# Replacing residues in an antibody Fv against RidA

An arginine near the end of a helix marked the binding site on the target, the bacterial enamine deaminase RidA. In the starting antibody Fv, both the heavy and light chains reached toward it. All structures and binding outcomes here are computational predictions, not measurements.

Target sequence: MPVIKHNPKELFPQYRCYSHAMEIRGDSRMLVISGLNGYLADGKTMPESFEEQAEVIWTHIQTLLRSAGMDLHNLVSVRTYLADPSYDEANVRTRVKVLGTHEPTLTVVCCRLLDPKWKLEVEAVAAT

Starting design: VH: EVQLVQSGAEVKKPGASVKVSCKASGYTSILSIFYWVRQAPGQGLEWIGEITKLLLLTNFNEKFKSRATLTVDTSTSTAYLELSSLRSEDTAVYYCARYDGDDYWGQGTLVTVSS VL: DIQMTQSPSSLSASVGDRVTITCKASQNVYQRVAWFQQKPGKAPKGLIRSASYLYSGVPSRFSGSGSGTDFTLTISSLQPEDFATYYCQQNYNGSATFGQGTKVEIK

Modelled complex:
């Protein structure tokens, strides 16, 4: 059963490219993705720039989706934790480039991340 | 708009190696996986392998694993396929392609291995 | 290795016909199947990814379906530009395999 978007006209129109809600039915396969940081595959090396850390994270998300037999259009929820509000413009550019016309549910907030070198962390849920 | 431009045709002897380049021009996607496909004359498509741009991780068709090397020069956005110990059955058009949410293919590179 | 068995190997059809091409995977590949079109002397062109998702600019007469091991490409009303060879490809979990191709010829 496909994931169903819910964007009733009674709600405010989306400012950016996302869905207000996505329904996952009980016969779906779900993939719950842990919060990811911008570590390369060695688990030790991290690029300094925000853009590179974000690129690494999205590459990991795609790798996880592929390992589960899913793809980017199966993402239903993406939560992004930014180290600083100034990163949001680059965050949006990266996400739009990755997701194209796909509109998952989104949350973006700022918070103190556990390691000062981490510029963002992303968790996600996919379903098919 | 992204374009993939491959190096020119090659003629090789059995036992030699060939290195085919694939340069991406235009803005590159962060999810770039370069993959290589070949097609022998009159035959279907055969997947050789792939490399993930930022992670430099590779996956290969077992048939080619011992003879193929995939690399990416991230500074020039150029992917390379090197195939060693060439045989006449390696005569084919070699394509590079990229997956980044859209479909992109190079023009193909004819490699001829004359026995 | 995951094998993709494509059928038929060729077919003849007329403009306006509904054409169906099938692929069977040797093991579960979930929805990780793509379909490609190739005309003589040209690079392949992607039509469908993830079993049923059309690439941008692909006409709506093309559709894909299936999951698990059995997959179908359908052309609802064949056009003159659709006479080509079609390939399925599984791309599940770090591997990829093409089917042997289906040549669609004018009757």
């Amino acid at each position: 059963m496909p994931v169903i978007k819910h964007n009733p006209k009674e709600l405010f129109p989306q400012y950016r490219c996302y869905s207000h809600a996505m329904e996952i039915r009980g016969d779906s396969r779900m993939l719950v993705i842990s919060g990811l940081n911008g570590y390369l595959a060695d688990g030790k090396t991290m690029p300094e720039s925000f853009e590179e850390q974000a690129e690494v994270i999205w590459t990991h998300i795609q790798t996880l989706l592929r390992s589960a037999g899913m793809d980017l259009h199966n993402l239903v929820s993406v939560r992004t934790y930014l180290a600083d509000p100034s990163y949001d413009e680059a965050n949006v550019r990266t996400r739009v480039k990755v997701l194209g016309t796909h509109e998952p549910t989104l949350t973006v907030v700022c918070c103190r991340l556990l390691d000062p070198k981490w510029k963002l962390e992303v968790e996600a849920v996919a379903a098919t | 708009e992204v374009q993939l431009v491959q190096s020119g045709a090659e003629v090789k002897k059995p036992g030699a190696s060939v290195k085919v380049s694939c340069k991406a021009s235009g803005y590159t996607s962060i999810l770039s996986i370069f993959y290589w496909v070949r097609q022998a004359p009159g035959q279907g498509l055969e997947w050789i392998g792939e490399i993930t741009k930022l992670l430099l991780l590779t996956n290969f068709n077992e048939k080619f694993k011992s003879r193929a090397t995939l690399t990416v020069d991230t500074s020039t956005s150029t992917a390379y396929l090197e195939l060693s110990s060439l045989r006449s059955e390696d005569t084919a058009v070699y394509y590079c392609a990229r997956y980044d949410g859209d479909d992109y293919w190079g023009q193909g590179t004819l490699v001829t291995v004359s026995s | 290795d995951i094998q993709m068995t494509q059928s038929p190997s060729s077919l003849s059809a007329s403009v306006g016909d509904r054409v169906t091409i099938t692929c069977k995977a040797s093991q579960n590949v979930y929805q990780r199947v793509a379909w490609f079109q190739q005309k003589p002397g040209k690079a392949p062109k992607g039509l469908i990814r993830s079993a049923s998702y059309l690439y941008s600019g692909v006409p709506s007469r093309f559709s894909g379906s299936g999951s698990g091991t059995d997959f179908t490409l359908t052309i609802s009303s064949l056009q003159p530009e659709d006479f080509a060879t079609y390939y399925c490809q599984q791309n599940y979990n770090g591997s990829a395999t093409f089917g042997q191709g289906t040549k669609v010829e004018i009757k």

Residues are numbered sequentially along each chain, not by an antibody scheme. The arginine was target Arg66. The heavy chain covered the helix leading up to it, and the light chain faced the following loop, including target Gly69 and Asp71.

## Step 1: Light tyrosine 92 to aspartate

Changing light tyrosine 92 to aspartate ranked far lower than the start. In CDR-L3, the tyrosine had rested against target Gly69, whose lack of a side chain lets a ring approach the backbone. The variant could not be placed reliably, perhaps because a small, charged group made a poor cover for that surface.

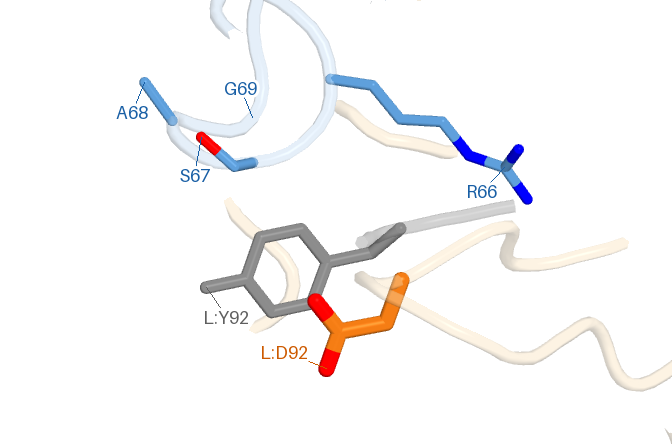
Light tyrosine 92 to aspartate, overlaid on the earlier pose near target Arg66 to Gly69, with the old side chain gray, the new one orange and target residues blue. These views use one predicted model apiece and draw its polar contacts as dashes; a bond that most other predictions lack is treated as absent in the text.

## Step 2: Light serine 50 to isoleucine and tyrosine 92 to histidine

With light serine 50 changed to isoleucine and light tyrosine 92 to histidine, computed binding went down sharply. The serine, in CDR-L2, had hydrogen-bonded to target Asp71, which an isoleucine side chain cannot do. Histidine offered target Gly69 a smaller, more polar ring. No dependable complex emerged, and either replacement could have been responsible.

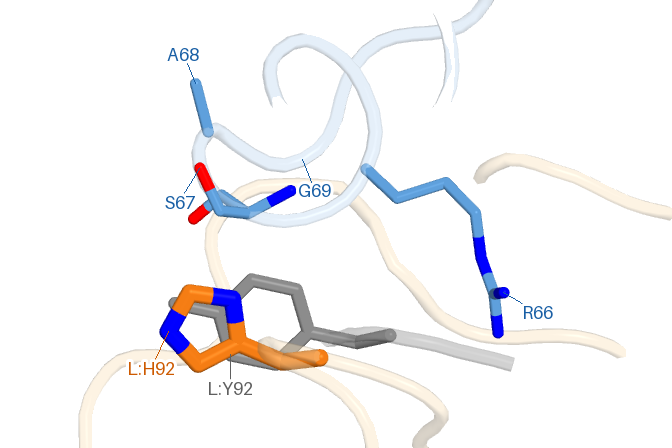
Light tyrosine 92 to histidine, beside target Arg66 to Gly69.

## Step 3: Light tyrosine 30 to serine

Light tyrosine 30 to serine was strongly disfavored by the calculation. This CDR-L1 ring had lain against target Arg29 and Gly69. Serine was probably too short to span them, although the variant's placement was too uncertain to show this.

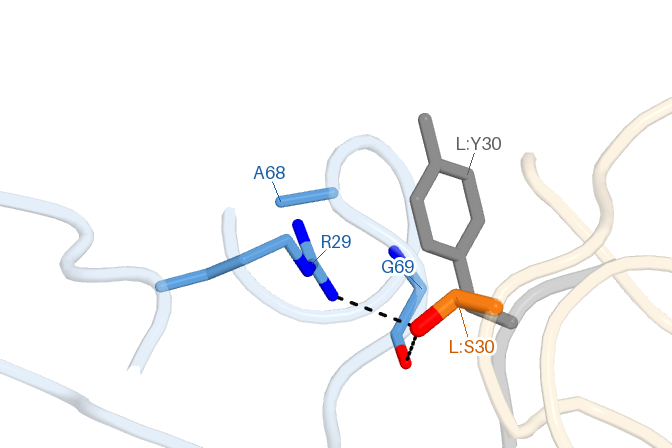
Light tyrosine 30 to serine, with target Arg29, Ala68 and Gly69.

## Step 4: Light tyrosine 92 to phenylalanine and glycine 94 to asparagine

Light tyrosine 92 to phenylalanine, together with light glycine 94 to asparagine, ranked higher than the start. Phenylalanine still covered target Gly69, suggesting that the hydroxyl was dispensable. Light Asn94, like the glycine, only grazed target Arg66, but neighboring light Asn93 gained another hydrogen bond to that arginine, involving the backbone. Heavy Tyr27 lost its contact with target Lys97.

The loop may have settled more favorably, but neither replacement could be credited alone. Both were carried forward.

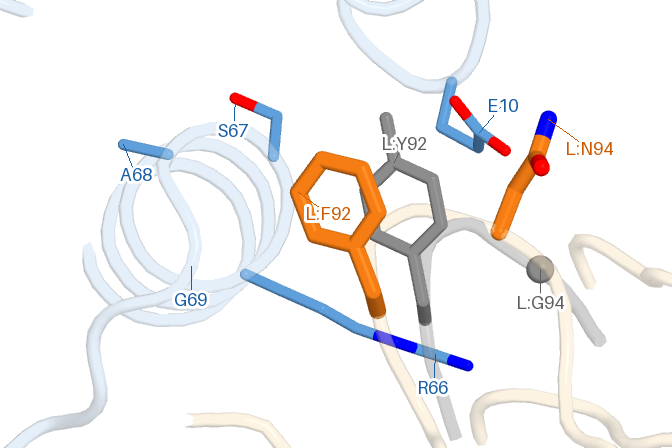
Light tyrosine 92 to phenylalanine and glycine 94 to asparagine, with target Glu10 and Arg66 to Gly69.

## Step 5: Heavy leucine 57 to alanine and light arginine 49 to glutamine

A variant combining heavy leucine 57 to alanine with light arginine 49 to glutamine was predicted to bind far more weakly than the best design so far. The CDR-H2 leucine had touched target Ala41, and the framework arginine had formed a salt bridge with target Asp71. Lost nonpolar bulk, lost charge or both might explain why no convincing arrangement was found.

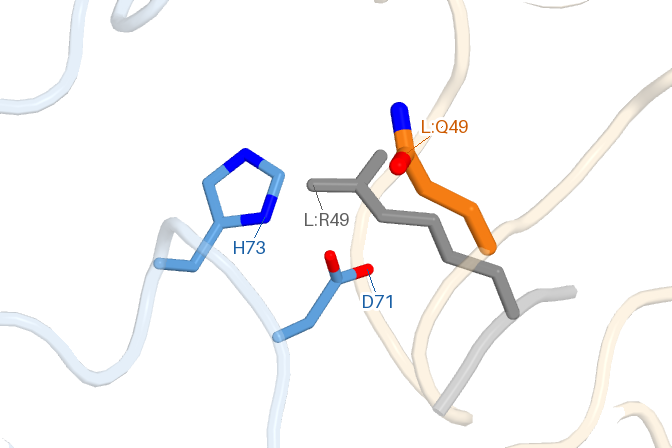
Light arginine 49 to glutamine, near target Asp71 and His73.

## Step 6: Light arginine 32 to leucine

When light arginine 32 was changed to leucine, computed binding fell steeply. Despite lying near a like charge, this CDR-L1 arginine had packed against target Arg66 as well as Gly69. It had also hydrogen-bonded to the backbone of target Met70 and paired with the charge of target Asp71. Leucine could supply neither polar interaction, a likely reason the variant had no well-defined position.

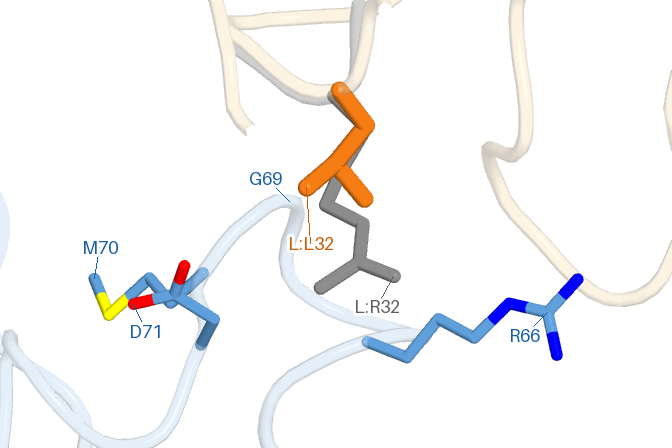
Light arginine 32 to leucine, with target Arg66, Gly69, Met70 and Asp71.

## Step 7: Heavy threonine 52 to asparagine

Heavy threonine 52 to asparagine was favored by the calculation. The CDR-H2 threonine had made no consistent target contact, and asparagine merely brushed target Thr59. Elsewhere, heavy Tyr27 returned to target Lys97. These contacts did not clearly explain the gain, which may have been indirect. The replacement joined the best design so far.

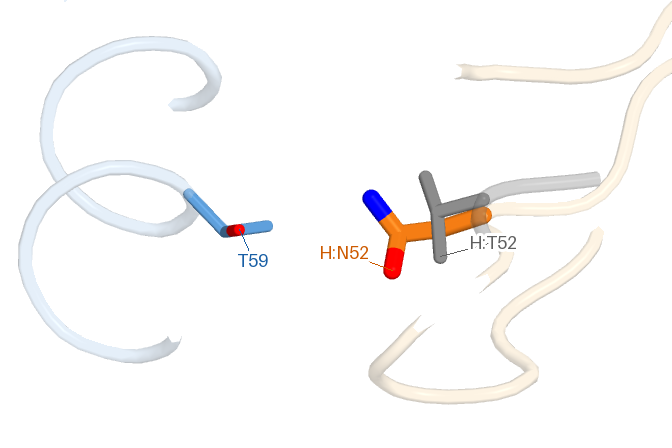
Heavy threonine 52 to asparagine, beside target Thr59.

## Step 8: Heavy tyrosine 27 to histidine and light serine 50 to arginine

Pairing heavy tyrosine 27 to histidine with light serine 50 to arginine ranked much worse. The replacements altered the CDR-H1 ring on target Lys97 and removed the hydroxyl bonded to target Asp71. Arginine could in principle pair with that aspartate, but light Arg32 and Arg49 already did, so a third may have crowded them. Without a trustworthy structure, the cause remained open.

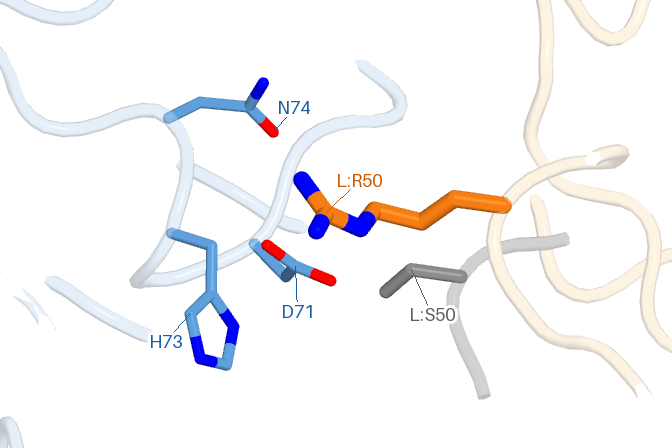
Light serine 50 to arginine, with target Asp71, His73 and Asn74.

## Step 9: Heavy leucine 57 to asparagine and light serine 50 to arginine

Heavy leucine 57 to asparagine, made alongside light serine 50 to arginine, sent computed binding far down. A polar amide replaced the leucine that had met target Ala41, and the serine serving target Asp71 was again removed. The complex could not be modelled with confidence. Suspicion fell on the recurring arginine, though it was never tested alone.

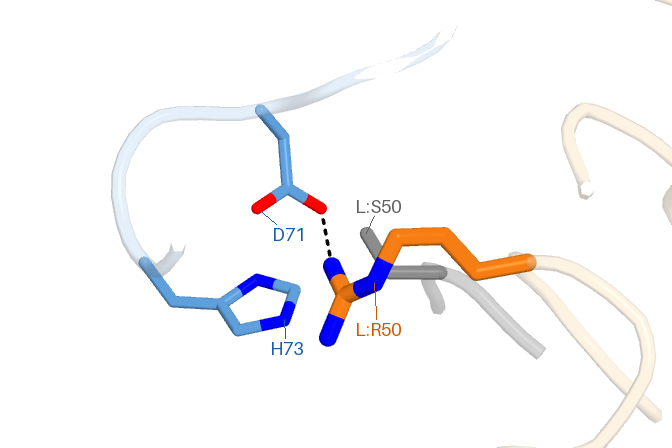
Light serine 50 to arginine, near target Asp71 and His73.

## Step 10: Light phenylalanine 92 to aspartate

After light phenylalanine 92 was changed to aspartate, the Fv was predicted to bind much more weakly. The ring over target Gly69 was gone, and the binding geometry became uncertain. As in step 1, the result suggested that this patch preferred a broad, uncharged surface to a carboxylate.

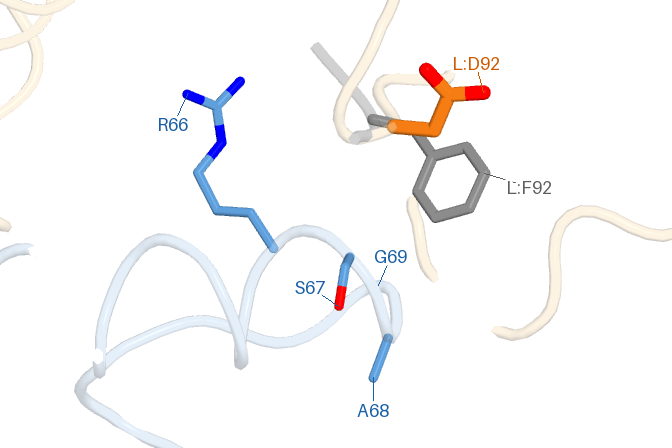
Light phenylalanine 92 to aspartate, beside target Arg66 to Gly69.

## Step 11: Heavy glutamate 50 to glutamine and light asparagine 93 to tryptophan

Together, heavy glutamate 50 to glutamine and light asparagine 93 to tryptophan ranked far lower. The CDR-H2 glutamate's salt bridge with target Arg66 dwindled to a faint contact, whereas tryptophan preserved the backbone hydrogen bonds to that arginine and the packing against target Ser67.

Heavy Tyr35 gained a hydrogen bond to target Arg66, heavy Ile30 reached target Thr94, and heavy Leu31 exchanged target Thr59 for Leu72. These additions did not compensate. The lost salt bridge was a plausible cause, although a cost from tryptophan could not be excluded.

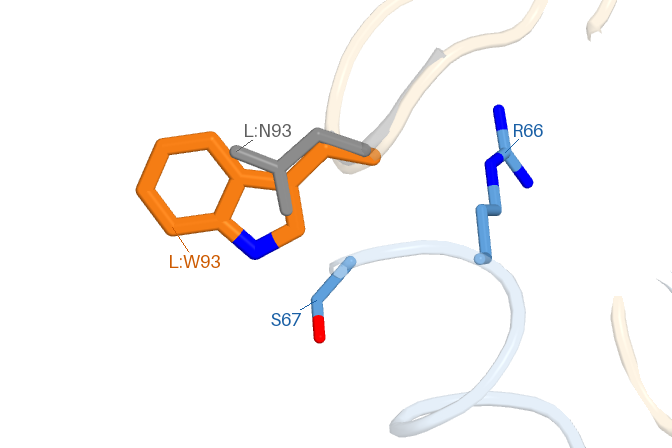
Light asparagine 93 to tryptophan, with target Arg66 and Ser67.

## Step 12: Light tyrosine 30 to asparagine and asparagine 91 to serine

Light tyrosine 30 to asparagine with light asparagine 91 to serine was heavily disfavored. No reliable model showed the new contacts. Light Asn91 had made a backbone hydrogen bond with target Arg66, which serine might have retained. Losing the ring against target Arg29 and Gly69 therefore seemed the likelier explanation, consistent with step 3.

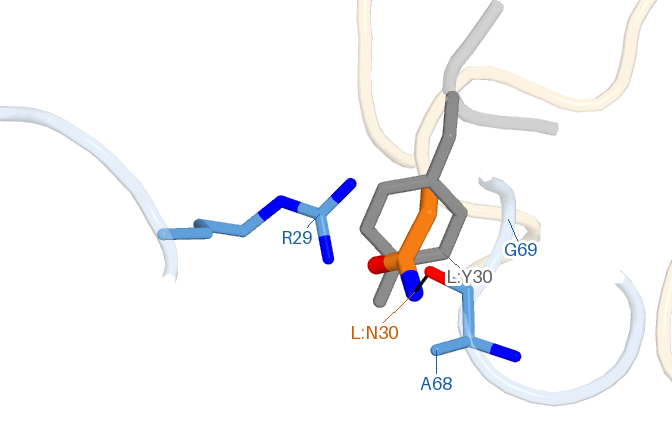
Light tyrosine 30 to asparagine, near target Arg29, Ala68 and Gly69.

## Step 13: Light arginine 32 to threonine

Changing light arginine 32 to threonine ranked far worse than the best design so far, and left the Fv's placement unresolved. Threonine is polar, but short and neutral. Taken with step 6, this suggested that engaging target Met70 and Asp71 required arginine's reach, its charge or both.

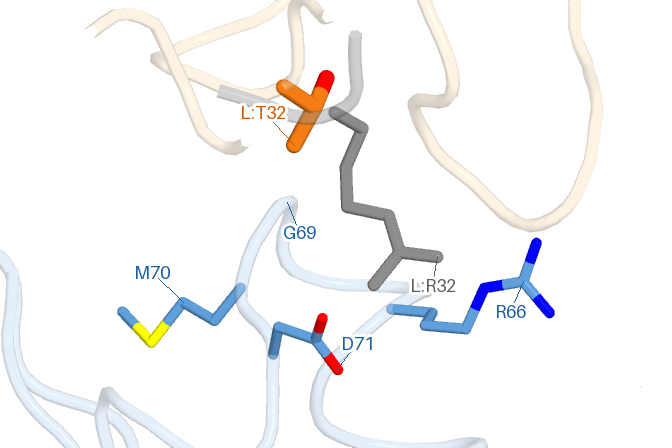
Light arginine 32 to threonine, with target Arg66, Gly69, Met70 and Asp71.

## Step 14: Heavy leucine 54 to threonine and glycine 101 to phenylalanine

With heavy leucine 54 changed to threonine and heavy glycine 101 to phenylalanine, the design was predicted to bind more tightly. In CDR-H2, threonine kept leucine's packing against target Glu55 and Val56, extended it to Thr59, and hydrogen-bonded to Glu55 and Thr59. Adjacent heavy Lys53 gained a salt bridge with target Glu55. In CDR-H3, phenylalanine reached target Leu72, where glycine had made no lasting contact.

A hydroxyl plausibly suited the polar helix face, and a ring the nonpolar leucine, but their contributions could not be separated. Both were kept.

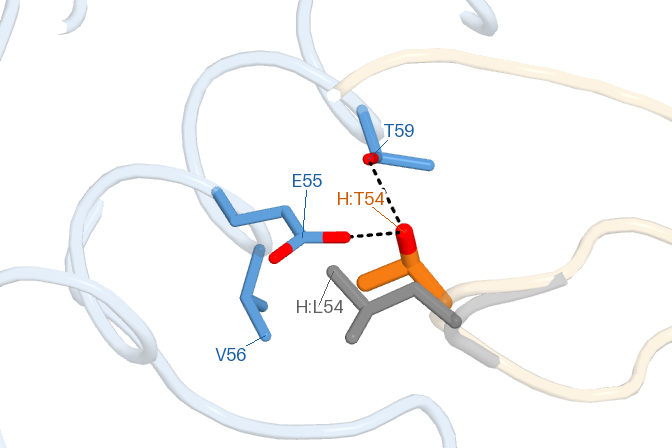
Heavy leucine 54 to threonine, with target Glu55, Val56 and Thr59.

## Step 15: Light serine 50 to phenylalanine and asparagine 93 to leucine

Light serine 50 to phenylalanine, combined with light asparagine 93 to leucine, ranked lower. The ring lay against target Met70, Asp71, His73 and Asn74, but gave up serine's hydrogen bond. Leucine preserved the contacts with target Arg66 and Ser67, while heavy Tyr27 slipped off target Lys97. Wider packing may have been a poor trade for the bond to target Asp71, though neither replacement was isolated.

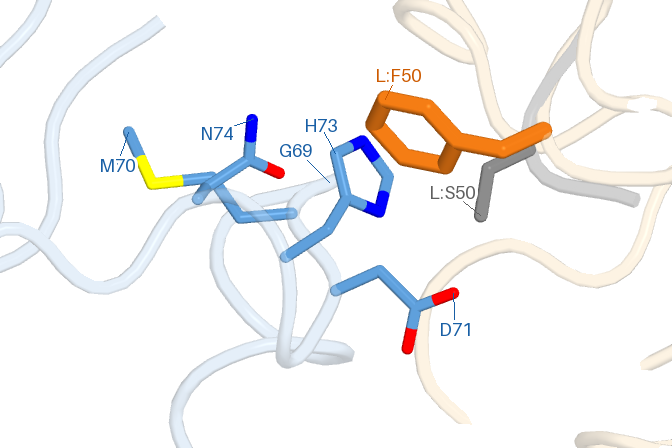
Light serine 50 to phenylalanine, with target Met70, Asp71, His73 and Asn74.

## The resulting design

The best design overall came from step 14 and ranked far higher than the start. It carried light Phe92 and Asn94 with heavy Asn52, Thr54 and Phe101.

Final design: VH: EVQLVQSGAEVKKPGASVKVSCKASGYTSILSIFYWVRQAPGQGLEWIGEINKTLLLTNFNEKFKSRATLTVDTSTSTAYLELSSLRSEDTAVYYCARYDFDDYWGQGTLVTVSS VL: DIQMTQSPSSLSASVGDRVTITCKASQNVYQRVAWFQQKPGKAPKGLIRSASYLYSGVPSRFSGSGSGTDFTLTISSLQPEDFATYYCQQNFNNSATFGQGTKVEIK

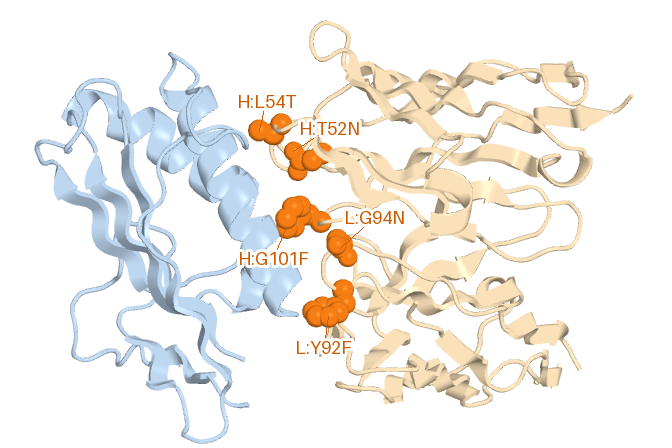
The final complex, with the target pale blue, the binder pale orange and side chains that differ from the start as orange spheres.

## What this target wanted from a binder

The predictions favored complementary charges, with heavy Glu50 facing target Arg66, and light Arg32 and Arg49 facing target Asp71 beside the small hydroxyl of light Ser50. They also favored aromatic rings at light positions 30 and 92, around target Gly69. Single replacements supported light positions 30, 32 and 92 most directly. Light position 93 kept its backbone bonds with varied side chains, although asparagine remained in the top-ranked design.

On the heavy chain, the calculation preferred asparagine at 52 and, as a pair, threonine at 54 against the helix and phenylalanine at 101 against target Leu72.

The predictions argued against aspartate at light 92, small side chains at light 30 and shorter, neutral ones at light 32. Less certainly, because the evidence came from paired replacements, they discouraged enlarging light Ser50, giving up heavy Leu57, or neutralizing heavy Glu50 or light Arg49.